The target is arsenate reductase from Pseudonocardia, possibly a single domain of it: MGSGCDDPYVDDVTIWHNPRCSKSRGALQLLTEAGVTPTVVRYLETPPTRVELEDVLRKLGTDDPRAIIRTGEKAYRERGLAEADRDTLLDALVEEPSLIERPIVQAGDRAVVGRPPEKVRELLD

The starting binder is an antibody Fv: VH: EVQLVQSGAEVKKPGASVKVSCKASGYDLTYAFFHWVRQAPGQGLEWIGGIVFTSGKTVYRRKFQGRVTMTADTSTSTVYMELSSLRSEDTAVYYCARLDILEGDWVWGQGTLVTVSS VL: DVQVTQSPSSLSASVGDRVTITCRSSQSLLKSSGINALSWYLHKPGKAPQLLIYEASKRASGVPDRFSGSGSGTDFTLTISSLQPEDFATYYCMQDLIMWLTFGQGTKVEIK

Folding the sequences together gives this model.
């Protein structure tokens, strides 16, 4: 093979995507304009597991699930999540993936929440 | 229904150039990556290079670097591949293909036969 | 460089036979997401390549149940459980782990 792109081992990129969300679309566009072909996970159709959620928190540098929760959602209030412990929050995200903040973008051992979408560039340096 | 429609067959002499077009229809091209792949008679499929539709960023296989140019025209939803300094071994069917990164599958054009003969 | 190598390069078979084709990659094609960046194509002269299997094991839309893909990492298999007349073709594996594509050399399946 051999080319100018020889052995550029770039970490693969995953985006937890909602096509109806402008921030999620914007993040995906920035990735593609940079020549990245991310794995697109439609997390509302294929909900992340507990392990995958904990892995995202680790990559974000936090152990607080509220860092990836849409706390303004009706389901957040209805489930009483403002007072909930960590395990309850993670179980709620597994059960109700619409509570997950989007987009979440991962590359190697790093992640960002793409709000604003330009934060995805931090993963490309 | 999404389609990639390529320009028609070409006959060229050695040393000439050829420019093949690939027009996309029924697509949102915001995230589109286009690839060019060829198959010479009796040979397998060979990747030539690719282009990011919206930015025009290209990656070419080293074998073709210096002889291939890929471009995109966003106003007509068309990508182009131009191959210069043609040789008889460049005789092949040339395909464009697009990865649908949202669905994870591929769409291919119908192919364009380029014949290089003296 | 990611290289993929198919085996066998050709085979002869009869309608109804079970056919197995293997593809070996020089590097793991398993992404951190758990998805394998490997596809299988059917190609006939005069036609565009037809996608059969993507992500190592998922059948593309409209592809019959007799086609199945398996494997992970570096070793992958395409299986045709009962060969039909329309299945005599050349089959390619393809990797798309990064922006480049790499095709196997192809496996020609011929009528015995």
């Amino acid at each position: 093979m051999g080319s100018g792109c020889d052995d550029p081992y770039v970490d693969d990129v995953t985006i937890w995507h909602n096509p109806r969300c402008s921030k999620s679309r914007g993040a995906l566009q920035l990735l593609t304009e940079a020549g990245v072909t991310p794995t697109v996970v439609r997390y509302l159709e294929t909900p992340p597991t507990r392990v995958e959620l904990e892995d995202v928190l680790r990559k974000l540098g936090t152990d607080d699930p509220r860092a990836i929760i849409r706390t303004g959602e009706k389901a957040y209030r209805e489930r009483g999540l403002a007072e909930a412990d960590r395990d309850t929050l993670l179980d709620a995200l597994v059960e109700e993936p619409s509570l997950i903040e989007r987009p979440i973008v991962q590359a190697g051992d790093r992640a960002v929440v793409g709000r604003p979408p330009e934060k995805v560039r931090e993963l490309l340096d | 229904e999404v389609q990639l429609v390529q320009s028609g067959a070409e006959v060229k002499k050695p040393g000439a150039s050829v420019k093949v077009s690939c027009k996309a229809s029924g697509y949102d091209l915001t995230y589109a990556f286009f690839h060019w792949v060829r198959q010479a008679p009796g040979q397998g499929l060979e990747w030539i290079g690719g282009i990011v539709f919206t930015s025009g960023k290209t990656v070419y296989r080293r074998k073709f670097q210096g002889r291939v140019t890929m471009t995109a025209d966003t106003s007509t939803s068309t990508v182009y591949m131009e191959l210069s300094s043609l040789r008889s071994e460049d005789t092949a069917v040339y395909y464009c293909a697009r990865l649908d990164i949202l669905e994870g599958d591929w769409v291919w054009g119908q192919g364009t036969l380029v014949t290089v003969s003296s | 460089d990611v290289q993929v190598t198919q085996s066998p390069s050709s085979l002869s078979a009869s309608v109804g036979d079970r056919v197995t084709i293997t593809c070996r990659s020089s590097q793991s094609l398993l992404k951190s997401s758990g998805i394998n960046a490997l596809s299988w194509y059917l190609h006939k002269p005069g036609k565009a390549p037809q996608l059969l299997i993507y992500e190592a094991s998922k059948r593309a839309s409209g592809v019959p149940d007799r086609f199945s893909g398996s494997g992970s990492g570096t070793d992958f298999t395409l299986t045709i459980s009962s060969l039909q007349p329309e299945d005599f073709a050349t089959y390619y594996c393809m990797q798309d782990l990064i922006m480049w594509l790499t095709f196997g050399q192809g496996t020609k399946v011929e009528i015995k």

The site centers on a target helix bearing L28, Q29 and T32, the following loop through T37, and a strand containing T39 and V40. Target residues have no prefix, while H: and L: mark the binder's heavy and light chains, each numbered sequentially. Initially, the heavy chain covers the helix and loop and forms a salt bridge with R42, and the light chain meets P8, D12 and T39. All structures and binding outcomes here are computed, and none is measured experimentally.

The first step, H:L99Y in CDR-H3, is predicted to stabilize the complex relative to the start. Neither leucine nor tyrosine makes a consistent target contact at this stage, and nearby H:I101 and H:L102 lose their packing against L28 and V40, respectively. The contacts do not explain the gain. This variant becomes the current lead.

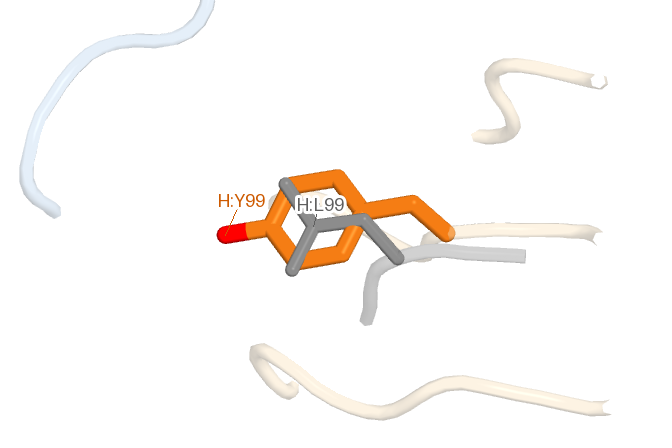
H:L99Y is shown with the old side chain gray and the new one orange; target residues, blue in close-ups, are too distant to appear here. In every panel, a dashed line is a polar contact in that particular model; a bond that most other predictions lack is treated as absent in the text.

With H:F33R in CDR-H1 and H:S55K in CDR-H2 together, predicted affinity falls sharply. H:F33 rests against T37, whereas arginine hydrogen-bonds to T37 and the backbone of G35 and V36, and lies against G35. Lysine at H:55 keeps contact with E33 but loses the serine's hydrogen bond to its backbone. That loss, or the cost of accommodating long charged side chains, may outweigh the new bonds. The two effects cannot be separated, and neither change is kept.

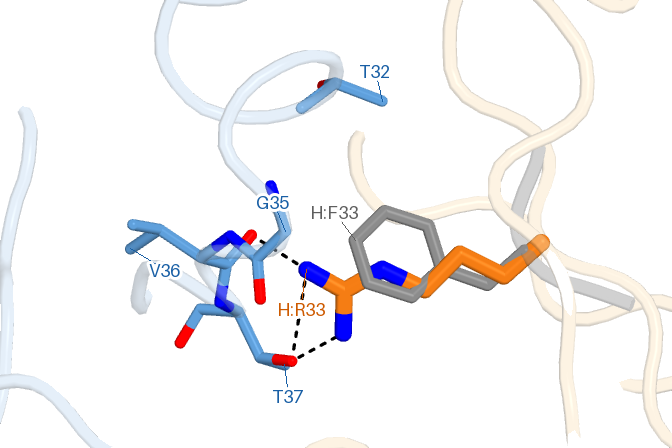
H:F33R is shown with target residues T32, G35, V36 and T37.

Pairing H:I101Y in CDR-H3 with L:I98V in CDR-L3 is predicted to destabilize the complex severely. In the current lead, H:I101 sits against T32, T37 and P38, and L:I98 grazes V10, D11 and T37. The variant cannot be placed reliably on the target, so its contacts are unknown. Tyrosine may be too bulky for this spot, although the light-chain change could also contribute. Both are dropped.

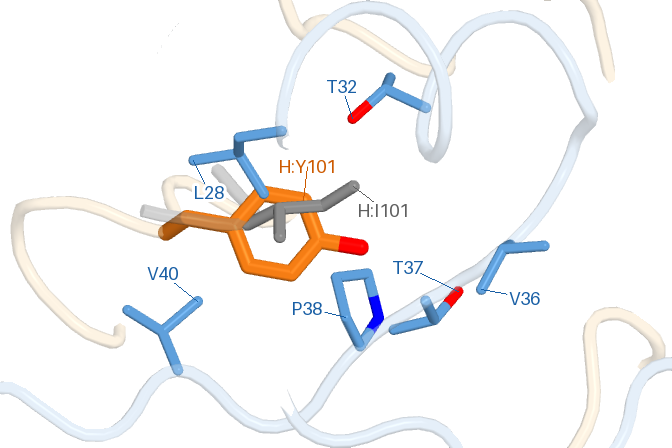
H:I101Y is shown among target residues L28, T32, V36, T37, P38 and V40.

H:S55T lowers predicted affinity and is set aside. Threonine still touches E33, but the hydrogen bond to its backbone disappears, as does the contact between H:K57 and A34. Because both side chains carry a hydroxyl, the added methyl group probably disturbs the geometry that the bond requires. The earlier lysine variant lacks the same bond.

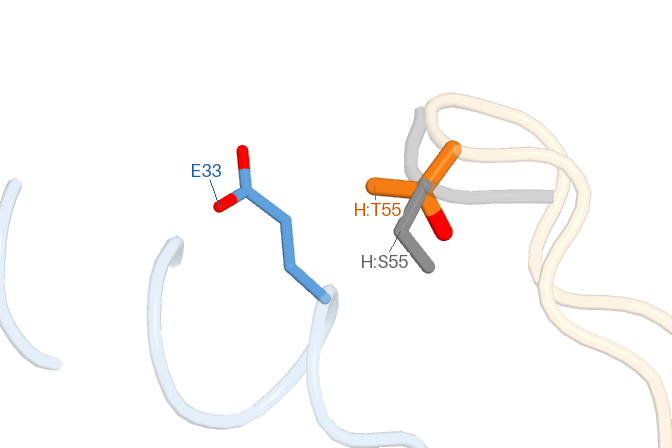
H:S55T is shown beside target residue E33.

In CDR-H1, H:Y31L is predicted to destabilize the complex. Tyrosine lies against L28 and Q29 on the helix, while leucine keeps L28 and trades Q29 for T32. H:I101 also loses its own contact with T32. The broad aromatic ring plausibly covers this helical face better than a shorter, branched side chain, and H:Y31 stays.

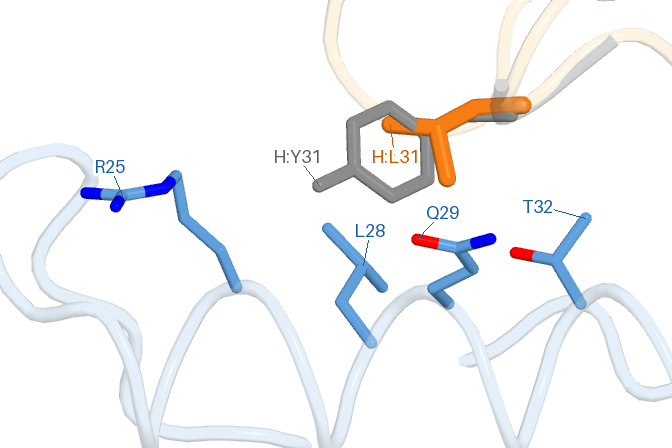
H:Y31L is shown with target residues R25, L28, Q29 and T32.

H:F33K leaves predicted affinity essentially unchanged. A hydrogen bond to T37 replaces the ring's packing against that residue, apparently an even exchange. Positive charge at H:33 is therefore unlikely to account by itself for the result with H:F33R and H:S55K. The current lead is retained.

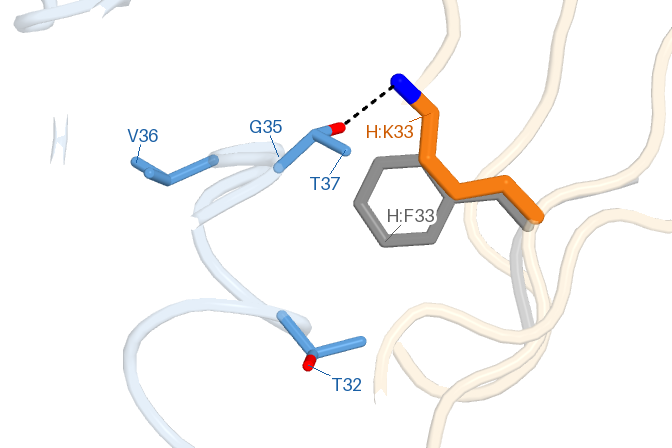
H:F33K is shown near target residues T32, G35, V36 and T37.

With L:I98G, predicted affinity rises. The isoleucine's marginal contacts with V10, D11 and T37 shrink to a glancing one with T37. Elsewhere, H:R62 gains a salt bridge with D6 and L:S33 gains a hydrogen bond to T39. The benefit seems indirect: removing the side chain, or freeing the backbone, may let other parts of the Fv settle against the target. The change is carried forward.

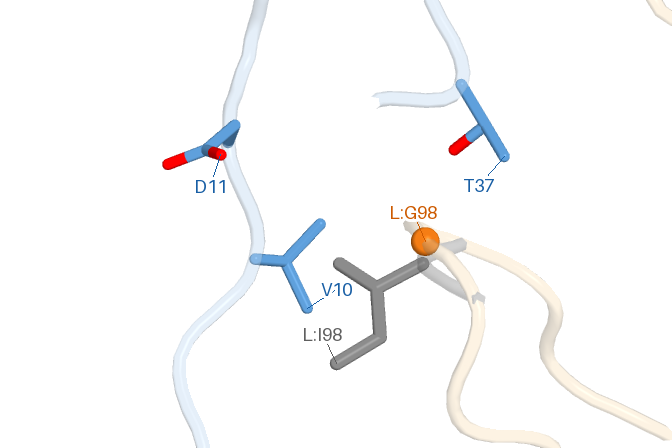
L:I98G is shown with target residues V10, D11 and T37.

The next step combines H:I101V with L:W100R and is predicted to stabilize the complex. Valine retains the isoleucine's contact with P38 but gives up T32 and T37. In CDR-L3, tryptophan's packing against P8 gives way to an arginine that lies along D6 and forms salt bridges with D6 and D7. Charge pairing with this acidic loop is a plausible source of the gain, but neither change is tested alone. Both enter the current lead.

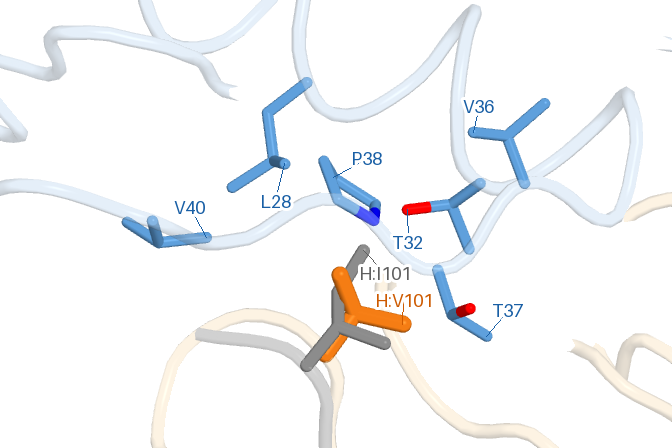
H:I101V is shown among target residues L28, T32, V36, T37, P38 and V40.

H:T54S in CDR-H2 has no appreciable effect on predicted affinity. Either residue only brushes E33, suggesting that a methyl group matters less here than at neighboring H:55. Threonine is kept.

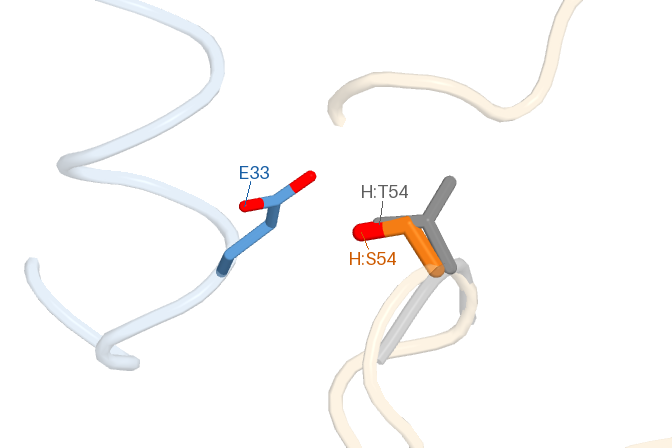
H:T54S is shown beside target residue E33.

Predicted affinity holds steady with H:K57V, in the same loop. Lysine rests against A34, whereas valine makes only faint contact with P8 and E33. The lysine's charge and reach appear to offer little net advantage, and the change is not adopted.

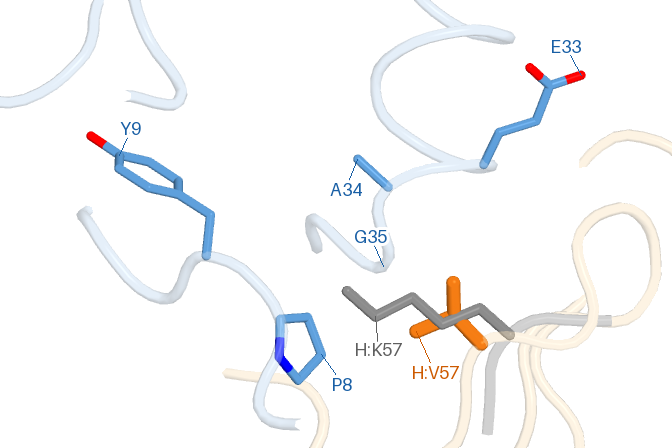
H:K57V is shown with target residues P8, Y9, E33, A34 and G35.

L:L97V in CDR-L3 is predicted neither to stabilize nor to destabilize the complex appreciably. The leucine's backbone hydrogen bond to T37 is lost, and valine merely skims D11 and T37. That bond seems dispensable in this setting. The current lead keeps leucine.

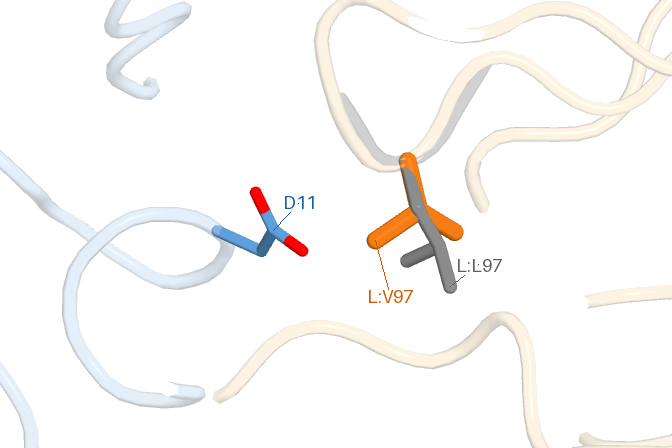
L:L97V is shown next to target residue D11.

H:F33I raises predicted affinity. In the current lead, phenylalanine spreads over T32, G35, V36 and T37, while isoleucine only just reaches T37. At the same time, H:V101 gains packing against T37 and L:M99 against G35. A compact hydrophobic side chain may leave these residues room to approach the loop. The longer lysine gives no such gain in predicted affinity, though it is tested in an earlier background. Isoleucine is carried forward.

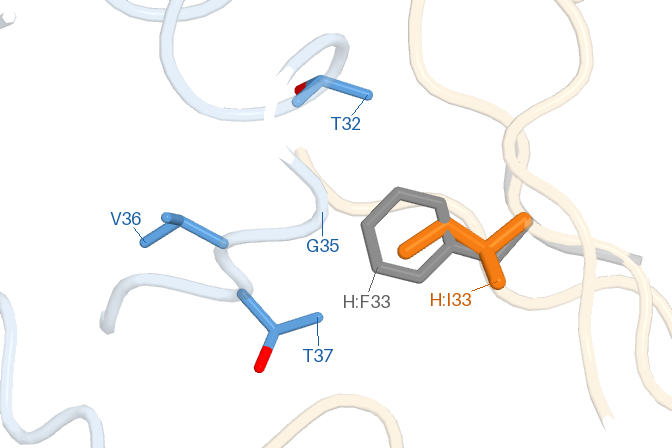
H:F33I is shown with target residues T32, G35, V36 and T37.

With H:E103D in CDR-H3, predicted affinity stays level. The shorter aspartate preserves the salt bridge with R42, and L:L97 picks up a contact with D11. Either acidic side chain appears able to reach the arginine. Glutamate remains in place.

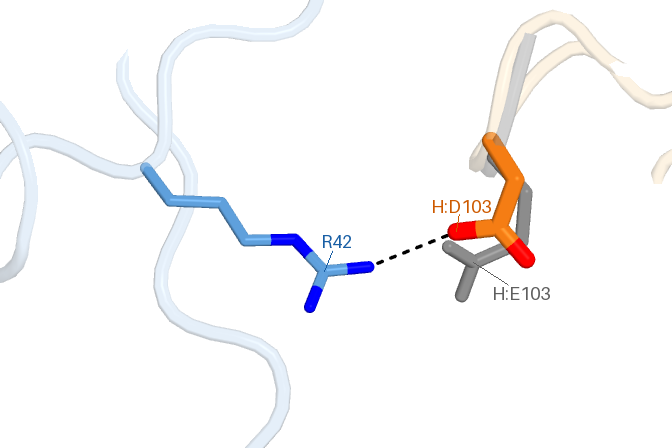
H:E103D is shown beside target residue R42.

L:S32Q in CDR-L1 makes little difference to the predicted stability of the complex. The backbone hydrogen bond from L:32 to D12 persists, but the serine's side-chain bond is lost. Glutamine instead lies against D12 and G108 and hydrogen-bonds to K59. These gains and losses may cancel, and serine is retained.

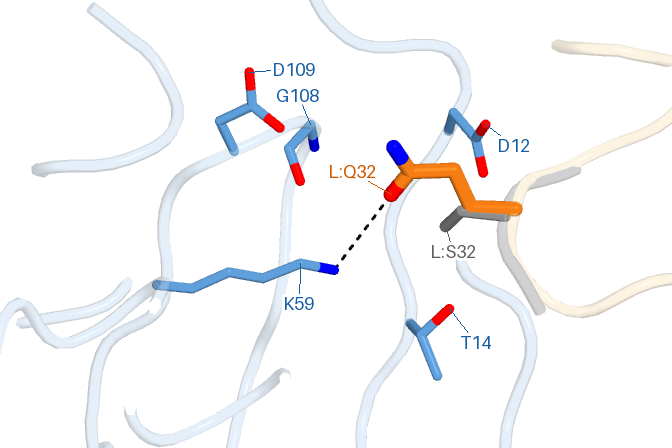
L:S32Q is shown with target residues D12, T14, K59, G108 and D109.

The best design of the series carries H:F33I, H:L99Y, H:I101V, L:I98G and L:W100R: VH: EVQLVQSGAEVKKPGASVKVSCKASGYDLTYAIFHWVRQAPGQGLEWIGGIVFTSGKTVYRRKFQGRVTMTADTSTSTVYMELSSLRSEDTAVYYCARYDVLEGDWVWGQGTLVTVSS VL: DVQVTQSPSSLSASVGDRVTITCRSSQSLLKSSGINALSWYLHKPGKAPQLLIYEASKRASGVPDRFSGSGSGTDFTLTISSLQPEDFATYYCMQDLGMRLTFGQGTKVEIK

Its predicted affinity is far above that of the start, and its interface is modelled with confidence. In this model H:Y99 does contact T37. The salt bridges seen earlier from L:R100 and H:R62 are not among its consistent contacts, so they are less certain.

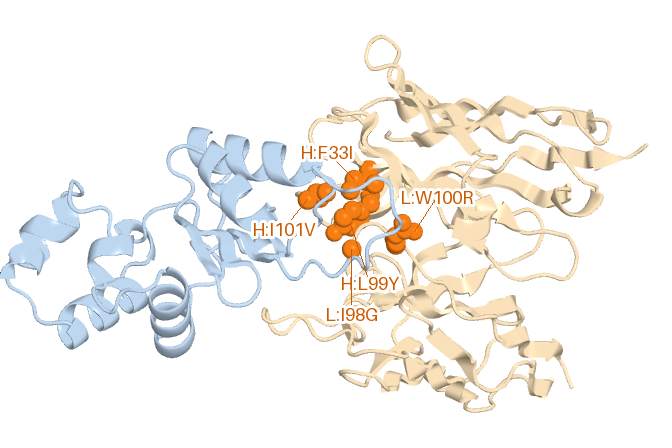
The whole final complex is shown with the target pale blue, the binder pale orange and the side chains that differ from the start as orange spheres.

Against the target helix, the predictions favor an aromatic residue at H:31 over L28 and Q29, and a serine at H:55 that bonds to the E33 backbone. Along the loop from G35 to P38, they favor compact hydrophobic residues, namely isoleucine at H:33 and, less conclusively, valine at H:101, together with tyrosine at H:99 and glycine at L:98. H:L102 against L28 and L:M99 against G35 add packing but are not varied.

The modelled polar contacts come from an acidic residue of either length at H:103 facing R42, and from L:K31, L:S32 and L:S33 along D12, T37 and T39. Arginine at L:100, near D6 and D7, is favored jointly with H:V101. H:54, H:57, L:32 and L:97 tolerate the alternatives tried. The predictions argue against leucine at H:31, against larger residues at H:55 that forfeit the bond to E33 and, on evidence from paired changes only, against arginine at H:33 or a bulky ring at H:101.